The surface that the binder covers on its target, the methanol dehydrogenase activator from Bacillota, consists of a short helix and the loops and strands around it. Acidic side chains surround a few exposed leucines, and the loops offer backbone groups for hydrogen bonding. All structures and outcomes described here come from computer models, not from measurements.

Target sequence: MEKKIDSHLIYDGKIIKVYKDTVKCENGNEAFREVVRHHGGVGVLAIIDNKILLVKQYRYPNATDTLEIPAGKLELGEDTKLCALRELEEETGYSAKSITQIAKFLPTPGYSDEWLYVYEANDVFKVENPLSCDEDEEIEVVAIDIDKAYQKVVNGEIFDSKTMIAIMHAYINKKNI

The starting design is a helical minibinder of 65 residues: MKTEEELDREIRANARRLIEAYGMTNAALLERLLRRKYYGGGATEEELRKLKKAVREVLEEVENS

In silico complex, binder last:
């Protein structure tokens, strides 16, 4: 267990807050901890006709396109299930009659407190007048067969963590393993 | 091309759907999502005022039902 001695806010951003903390370790030594505070996010596994709904988008930090499950940041005080359904609708135009949590994990526990949640959408249906994406988001919906999506994970073509978890979940369920 | 009345009805219907289906009760969130959907970020001050009124009234209607 480490006890916070001091905390310095280094950057107060729209999406993240960055701190440099001084902590006291159990052995009595002091250490610095660089901490990124983030509200977390959700992703949704939606399957239609044995195909996983993915979105293709550009990710600036790595300067690359990604294939990801529909996902978004949690708004302050937003329920994770609400966020999951909202993001599915915004990015794909689909919704679901219910959702089930299939994962909760720490993507970067070494320096961030961010949690990610993955839900599976049950009884997926198209919304007549769906919500829209943010203006600064350009996304393309791509539906990929479960087995082909799994091969893309294995081959390193899909490398987003929540998406890998979702695809592996779908693949395992399809193989009844 | 939609009349102002048709647009107002659609905004209110969609607001009600979001509240009832998703439990979305945060007025600022509803306003942001519906503004993006119906005005693409280009709403006039009058359009935004009408949108905010519609959201508030629908929230009150659902809360009181």
């Amino acid at each position: 267990m480490e006890k916070k001695i001091d905390s310095h806010l280094i950057y107060d951003g729209k999406i993240i807050k960055v701190y440099k903390d001084t902590v006291k370790c159990e052995n009595g030594n002091e250490a610095f901890r660089e901490v990124v505070r983030h509200h977390g996010g959700v992703g949704v596994l939606a399957i239609i006709d044995n195909k996983i709904l993915l979105v293709k988008q550009y990710r600036y930090p790595n300067a690359t396109d990604t294939l990801e499950i529909p996902a978004g940041k949690l708004e302050l005080g937003e329920d994770t299930k609400l966020c999951a359904l909202r993001e599915l609708e915004e990015e794909t135009g689909y919704s679901a009659k219910s959702i089930t949590q299939i994962a909760k994990f720490l993507p970067t526990p070494g320096y961030s407190d961010e949690w990610l949640y993955v839900y599976e959408a049950n009884d997926v249906f198209k919304v007549e007048n769906p919500l829209s994406c943010d203006e600064d988001e350009e996304i393309e919906v791509v539906a990929i067969d479960i087995d082909k999506a799994y091969q893309k994970v294995v081959n390193g073509e899909i490398f987003d963590s929540k998406t890998m978890i979702a695809i592996m979940h779908a693949y395992i369920n399809k193989k009844n393993i | 091309m939609k009349t102002e009345e048709e647009l107002d009805r659609e905004i209110r219907a969609n607001a009600r759907r979001l509240i009832e289906a998703y439990g979305m009760t945060n007025a600022a969130l509803l306003e942001r999502l519906l503004r993006r959907k119906y005005y693409g970020g280009g709403a006039t001050e009058e359009e935004l005022r009408k949108l905010k009124k519609a959201v508030r009234e629908v929230l009150e209607e659902v809360e009181n039902s």

## Design 1

The first design combines binder mutations Arg17 to Lys, Leu18 to Ala, Arg36 to Asn and Lys37 to Ser, and is predicted to bind more loosely than the start. Originally, the arginines pair with target Glu89, Glu90 and Asp134, while Leu18 and Lys37 lie against the target's 129–131 stretch. The variant cannot be placed reliably, perhaps because shorter side chains no longer reach these partners.

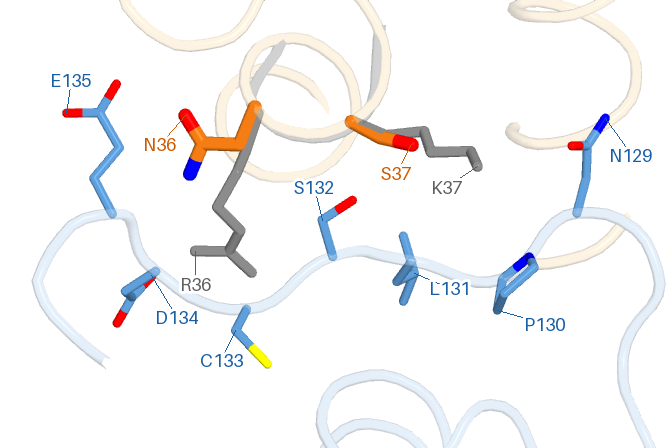
Arg36 to Asn and Lys37 to Ser, laid onto the earlier pose near target Asn129 to Glu135, with old side chains gray, new ones orange and target residues blue. Here and below, any dashes link polar atoms that lie close in one sampled model; the description keeps to bonds found in a majority of the models.

## Design 2

Asn14 to Gln with Ala27 to Pro probably tightens the predicted binding, and both are kept. Gln14 preserves the hydrogen bond to the backbone of target Asn129, and position 27 makes no lasting contact. Proline may steady the start of helix 2, but the contacts do not explain the gain.

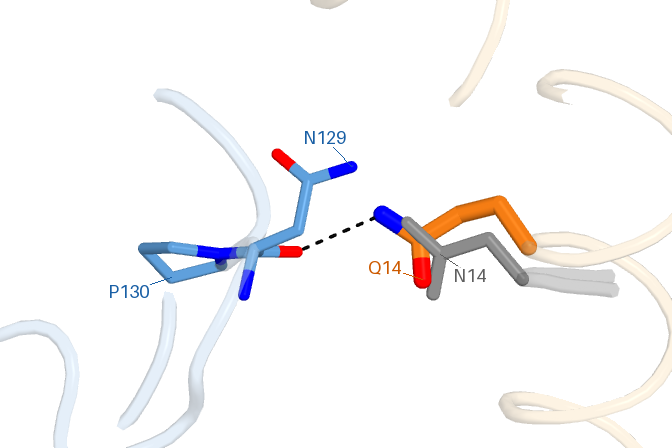
Asn14 to Gln beside target Asn129 and Pro130.

## Design 3

The variant with Leu33 to Ile and Glu63 to Lys seems, in the model, to bind less strongly than the best design so far. Ile33 still meets target Arg86 and Leu131, and position 63 stays off the interface. Binder Arg36 and Tyr38 lose hydrogen bonds to target Ser132 and Asn129, a possible cause.

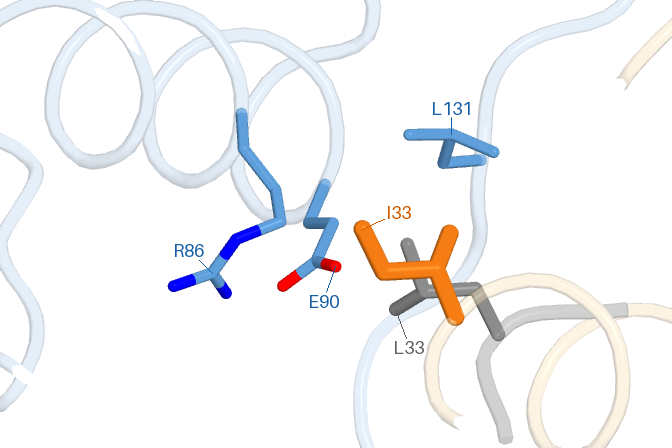
Leu33 to Ile near target Arg86, Glu90 and Leu131.

## Design 4

Leu7 to Ile and Met24 to Tyr now accompany Leu33 to Ile and Glu63 to Lys. The predicted verdict is a gain, and all four are kept. Met24 only rested on target Leu82; tyrosine retains that contact, and its hydroxyl allows hydrogen bonds to target Glu78 and Arg86. It is the likeliest contributor, although Ile7, which makes no steady contact, arrives with it.

The binder also shifts. Its Gln14 now bonds to the backbone of target Ser132, Arg36 pairs with target Glu75, and Lys37 takes over target Glu90 and Asp134.

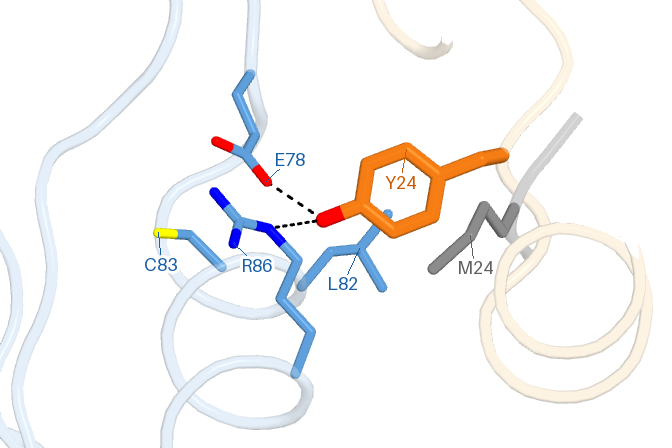
Met24 to Tyr near target Glu78, Leu82 and Arg86.

## Design 5

With Lys2 to Arg and Arg36 to Met, the computed binding is about as tight as that of the best design so far, which stands. Arg2 preserves a salt bridge to target Glu135. Methionine gives up the one to target Glu75, suggesting that this ion pair is dispensable.

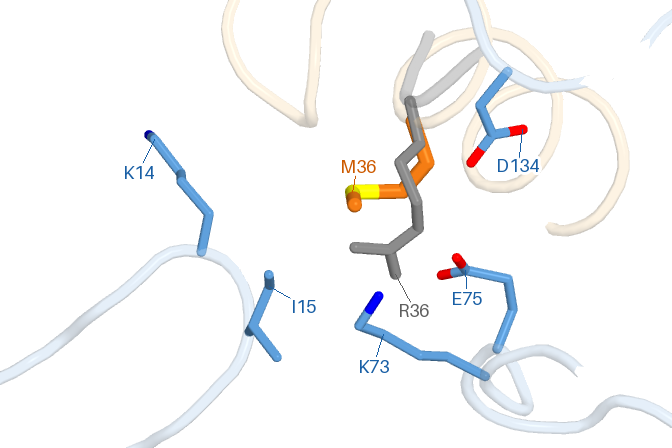
Arg36 to Met near target Ile15, Glu75 and Asp134.

## Design 6

Leu29 to Arg with Gly42 to Asp is expected to loosen binding greatly, and no dependable pose emerges. Leu29 lay against target Glu78, and Gly42 grazed target Lys14. Both new charges look complementary, so lost packing or lost glycine flexibility may matter more.

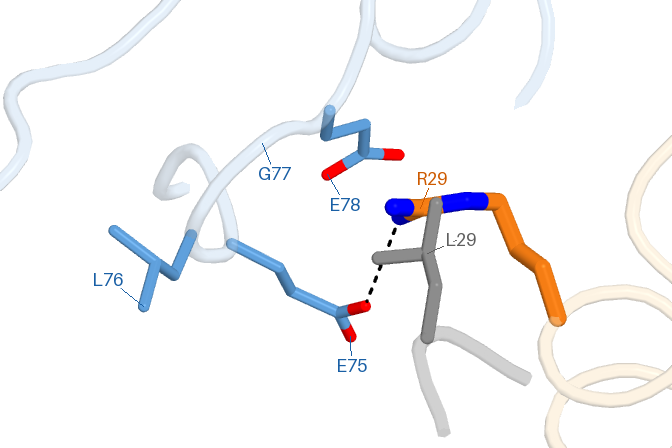
Leu29 to Arg beside target Glu75 to Glu78.

## Design 7

The variant carrying Lys2 to Gln, Leu18 to Ala, Arg36 to Ala and Lys37 to Ala appears far weaker in the prediction, its position uncertain. It removes three positive charges from an acidic surface, along with the leucine that covered target Arg86 and Leu131. The blame cannot be apportioned.

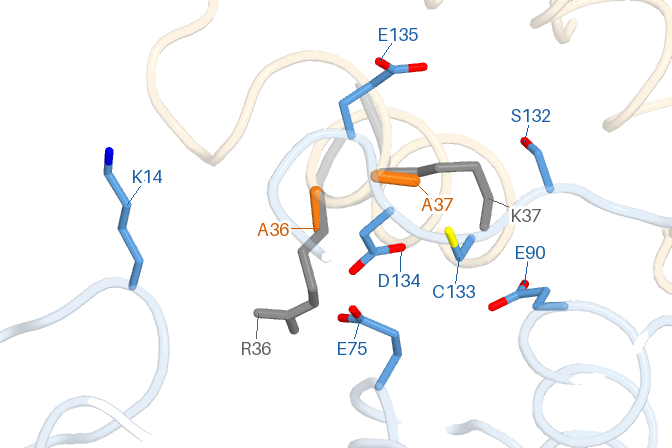
Arg36 to Ala and Lys37 to Ala, laid onto the earlier pose near target Glu75, Glu90 and Asp134.

## Design 8

For Tyr22 to Pro with Lys37 to Met, the predicted verdict is a large loss, with no settled pose. Tyr22 lay on target Leu85 and hydrogen-bonded to target Glu89 and Ser95. Proline cannot supply those bonds and may distort helix 1, while methionine lacks the charge behind Lys37's salt bridges.

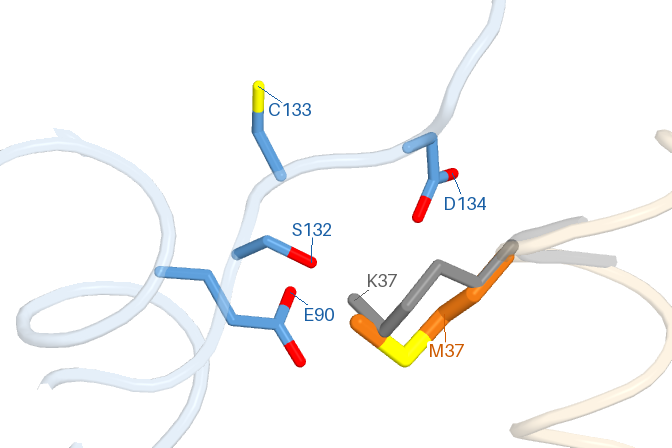
Lys37 to Met, laid onto the earlier pose near target Glu90, Ser132 and Asp134.

## Design 9

Combining Gln14 to Leu, Ala15 to Glu, Arg32 to Leu and Arg36 to Ala gives a much looser predicted binder that cannot be placed reliably. Leucines cannot reproduce the hydrogen bonds from Gln14 and Arg32 to the backbone of target Ser132 and Leu76. The design also becomes more negative, which plausibly suits this surface poorly.

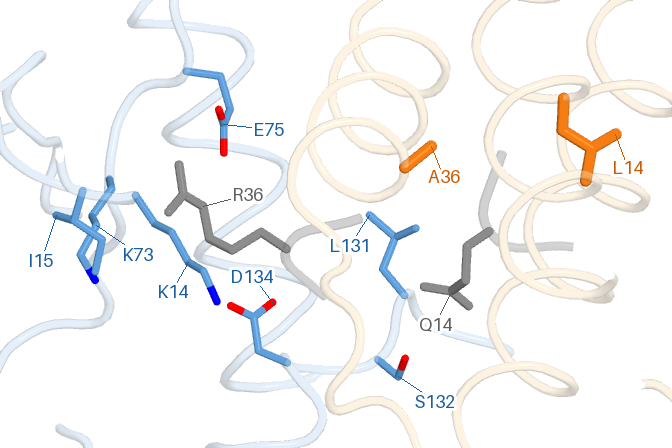
Arg36 to Ala and Gln14 to Leu, laid onto the earlier pose near target Glu75, Leu131 and Ser132.

## Design 10

Leu18 to Phe with Lys37 to Asp probably weakens the modelled binding sharply, leaving the pose unresolved. Aspartate would face the like charges of target Glu90 and Asp134, and the larger phenylalanine may crowd target Arg86 and Leu131.

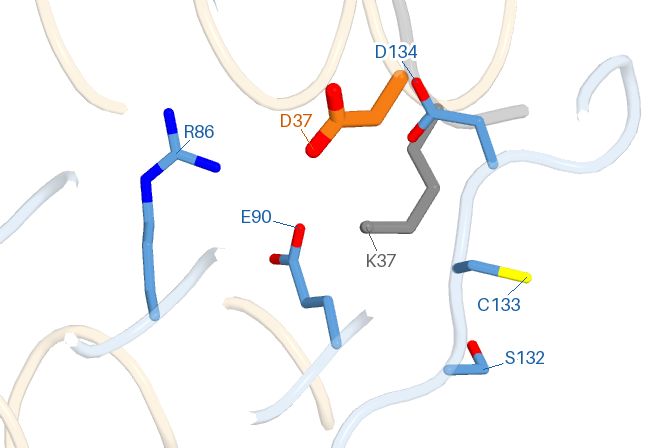
Lys37 to Asp near target Glu90, Ser132 and Asp134.

## Design 11

The variant with Gln14 to Met, Tyr22 to Leu, Tyr24 to Pro and Gly41 to Lys is predicted to bind far less strongly, without a trustworthy pose. Gly41 only brushed target Lys14, but the other three hydrogen-bonded to the target. Their nonpolar replacements presumably leave those partners unsatisfied.

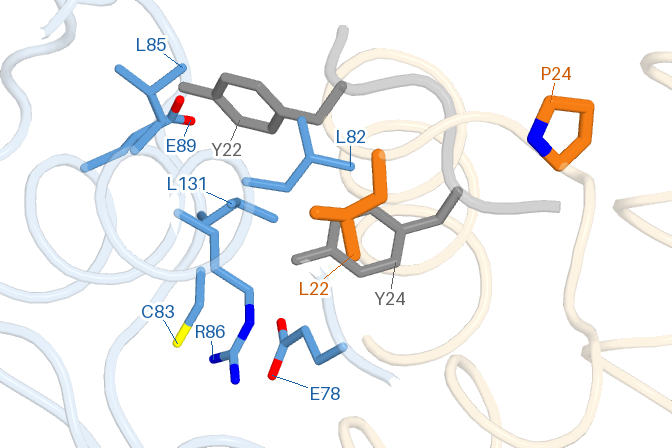
Tyr22 to Leu and Tyr24 to Pro, laid onto the earlier pose near target Leu82, Leu85 and Glu89.

## Design 12

For Ala13 to Arg with Asn26 to Asp, the predicted verdict is a gain, and both carry forward. Alanine made no steady contact, whereas the long arginine reaches the backbone of target Asn129 and Pro130. Binder Gln14 adds a hydrogen bond to target Ser132. Asp26 stays off the interface, though an indirect contribution remains possible.

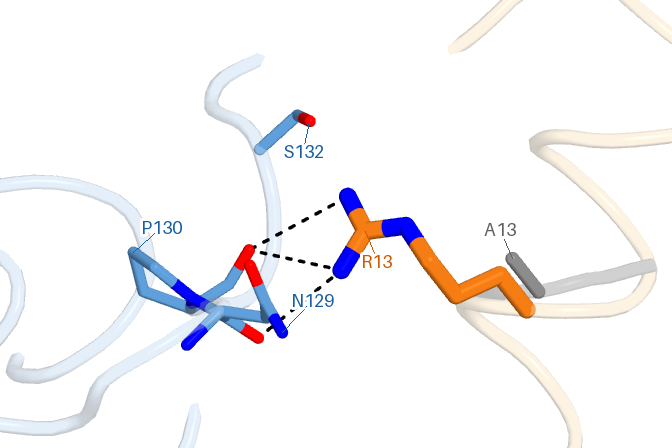
Ala13 to Arg beside target Asn129, Pro130 and Ser132.

## Design 13

Leu34 to Tyr with Lys50 to Arg yields a tighter predicted binder, which becomes the best design so far. Neither position had a steady contact, and now Tyr34 just grazes target Leu131. The benefit may be indirect: binder Arg17 gains packing against target Glu89 and Val127, and binder Glu10 no longer sits near the like-charged target Glu135.

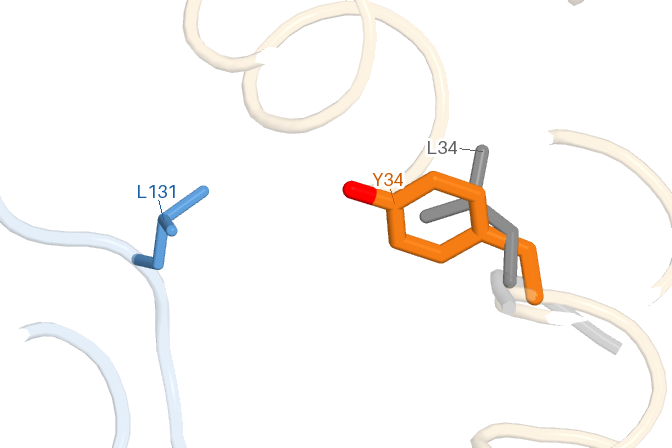
Leu34 to Tyr beside target Leu131.

## Design 14

Arg13 to Ala, Tyr24 to Met, Pro27 to Ala and Ile33 to Leu, all returns to starting residues, are expected to weaken binding greatly. The hydrogen bonds from positions 13 and 24 disappear, as does Arg17's added packing. Contacts at 27 and 33 are unchanged, which points tentatively to the other two mutations.

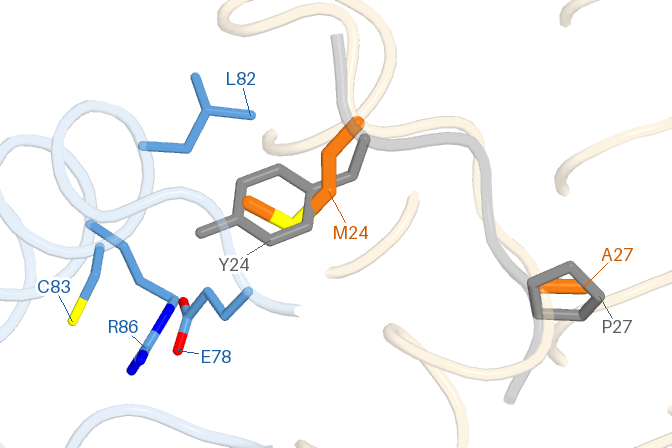
Tyr24 to Met and Pro27 to Ala, with target Glu78, Leu82 and Arg86.

## Design 15

The variant with Arg17 to Ser and Ile33 to Gln seems much weaker in the model and finds no convincing pose. Serine is probably too short to replace Arg17's salt bridge to target Glu89 or its packing on target Val127 and Leu131. Glutamine puts a polar group where Ile33 rested against target Glu75 and Arg86.

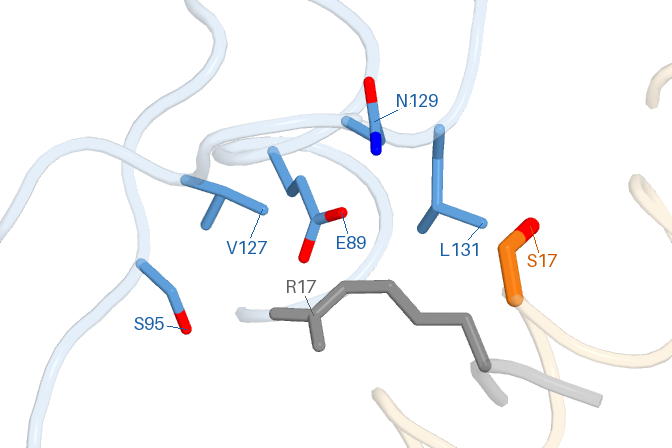
Arg17 to Ser, laid onto the earlier pose near target Glu89, Val127 and Leu131.

## Design 16

For Gln14 to His, Leu18 to Ser, Tyr22 to Ser and Leu29 to Glu, the computed verdict is a large loss, with the placement uncertain. The serines would uncover target Leu131 and Leu85, histidine may miss target Ser132, and Glu29 would confront target Glu75 and Glu78.

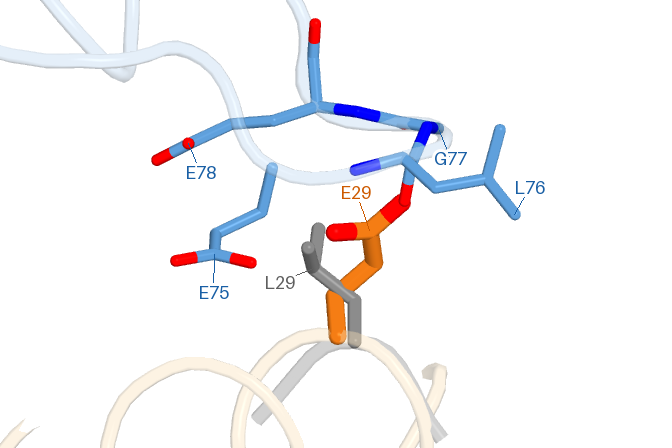
Leu29 to Glu, laid onto the earlier pose near target Glu75 to Glu78.

## Design 17

Lys2 to Tyr, Leu18 to Thr, Tyr24 to Ile and Arg32 to Ser together give a far looser predicted binder. Position 2 loses its salt bridge, Thr18 scarcely reaches target Leu131, and Ile24 keeps the packing on target Leu82 but no hydrogen bonds. Ser32 bonds to target Glu75 instead of Leu76, apparently too little to compensate.

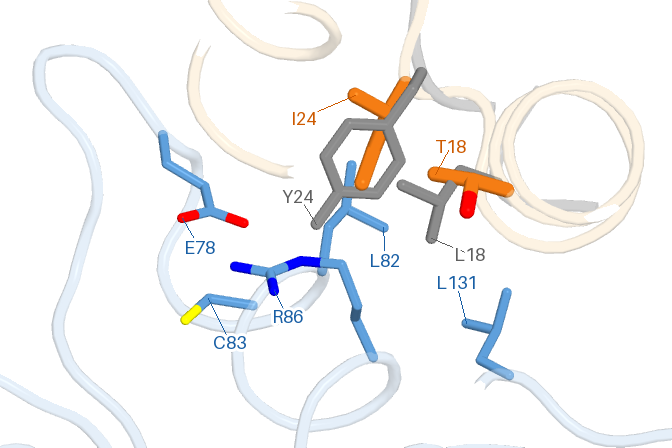
Tyr24 to Ile and Leu18 to Thr near target Glu78, Leu82 and Leu131.

## Design 18

Tyr24 to Gln, Tyr34 to Leu, Glu47 to Gln and Lys53 to Glu probably leave the modelled binding much weaker. Though polar, Gln24 loses tyrosine's hydrogen bonds and only skims target Leu82, suggesting that the ring's shape matters too. With Leu34 back, Arg17's added packing is again absent. Positions 47 and 53 make no steady contact.

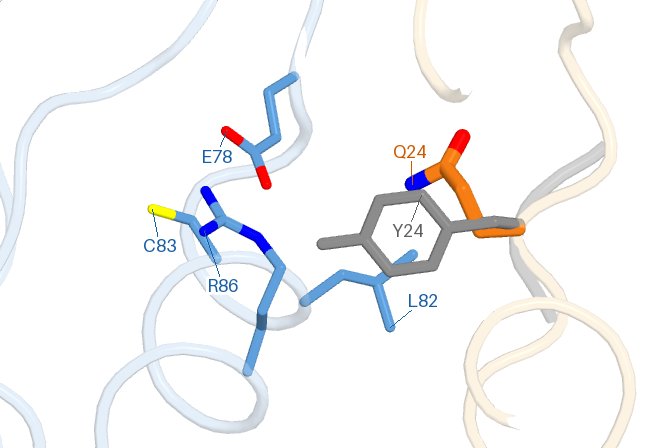
Tyr24 to Gln near target Glu78, Leu82 and Arg86.

## What the target favors

Design 13 is the best overall, predicted to bind far better than the start, with a confidently modelled interface: MKTEEEIDREIRRQARRLIEAYGYTDPALLERIYRRKYYGGGATEEELRRLKKAVREVLEEVKNS

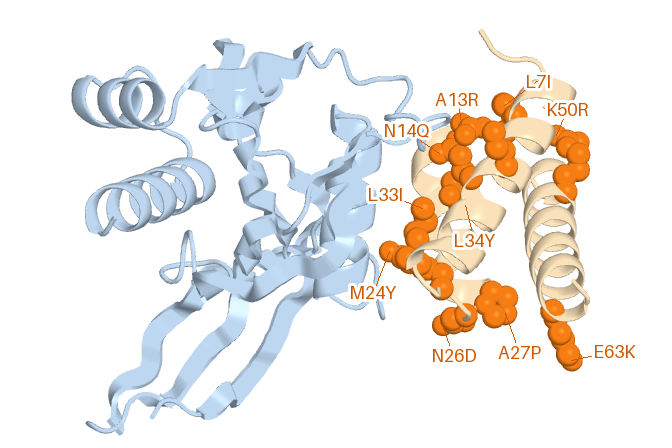
The final complex, with the target pale blue, the binder pale orange and side chains that differ from the start as orange spheres.

Because mutations always came in groups, preferences at single positions are inferences. The predictions favor tyrosines at binder positions 22 and 24, which cover target Leu85 and Leu82 while hydrogen-bonding to nearby glutamates. Medium-sized hydrophobic side chains suit 18, 29 and 33. Long, positive side chains suit 17 and 37, opposite target Glu89 and Glu90, whereas the charge at 36 appears less important. Arg13, Gln14 and Arg32 provide the reach and hydrogen-bond donors to hold the target's loop backbones.

The predictions disfavor shrinking these side chains, exchanging their hydrogen-bonding groups for nonpolar ones, and placing acidic residues at 29 or 37, where they face the target's own carboxylates.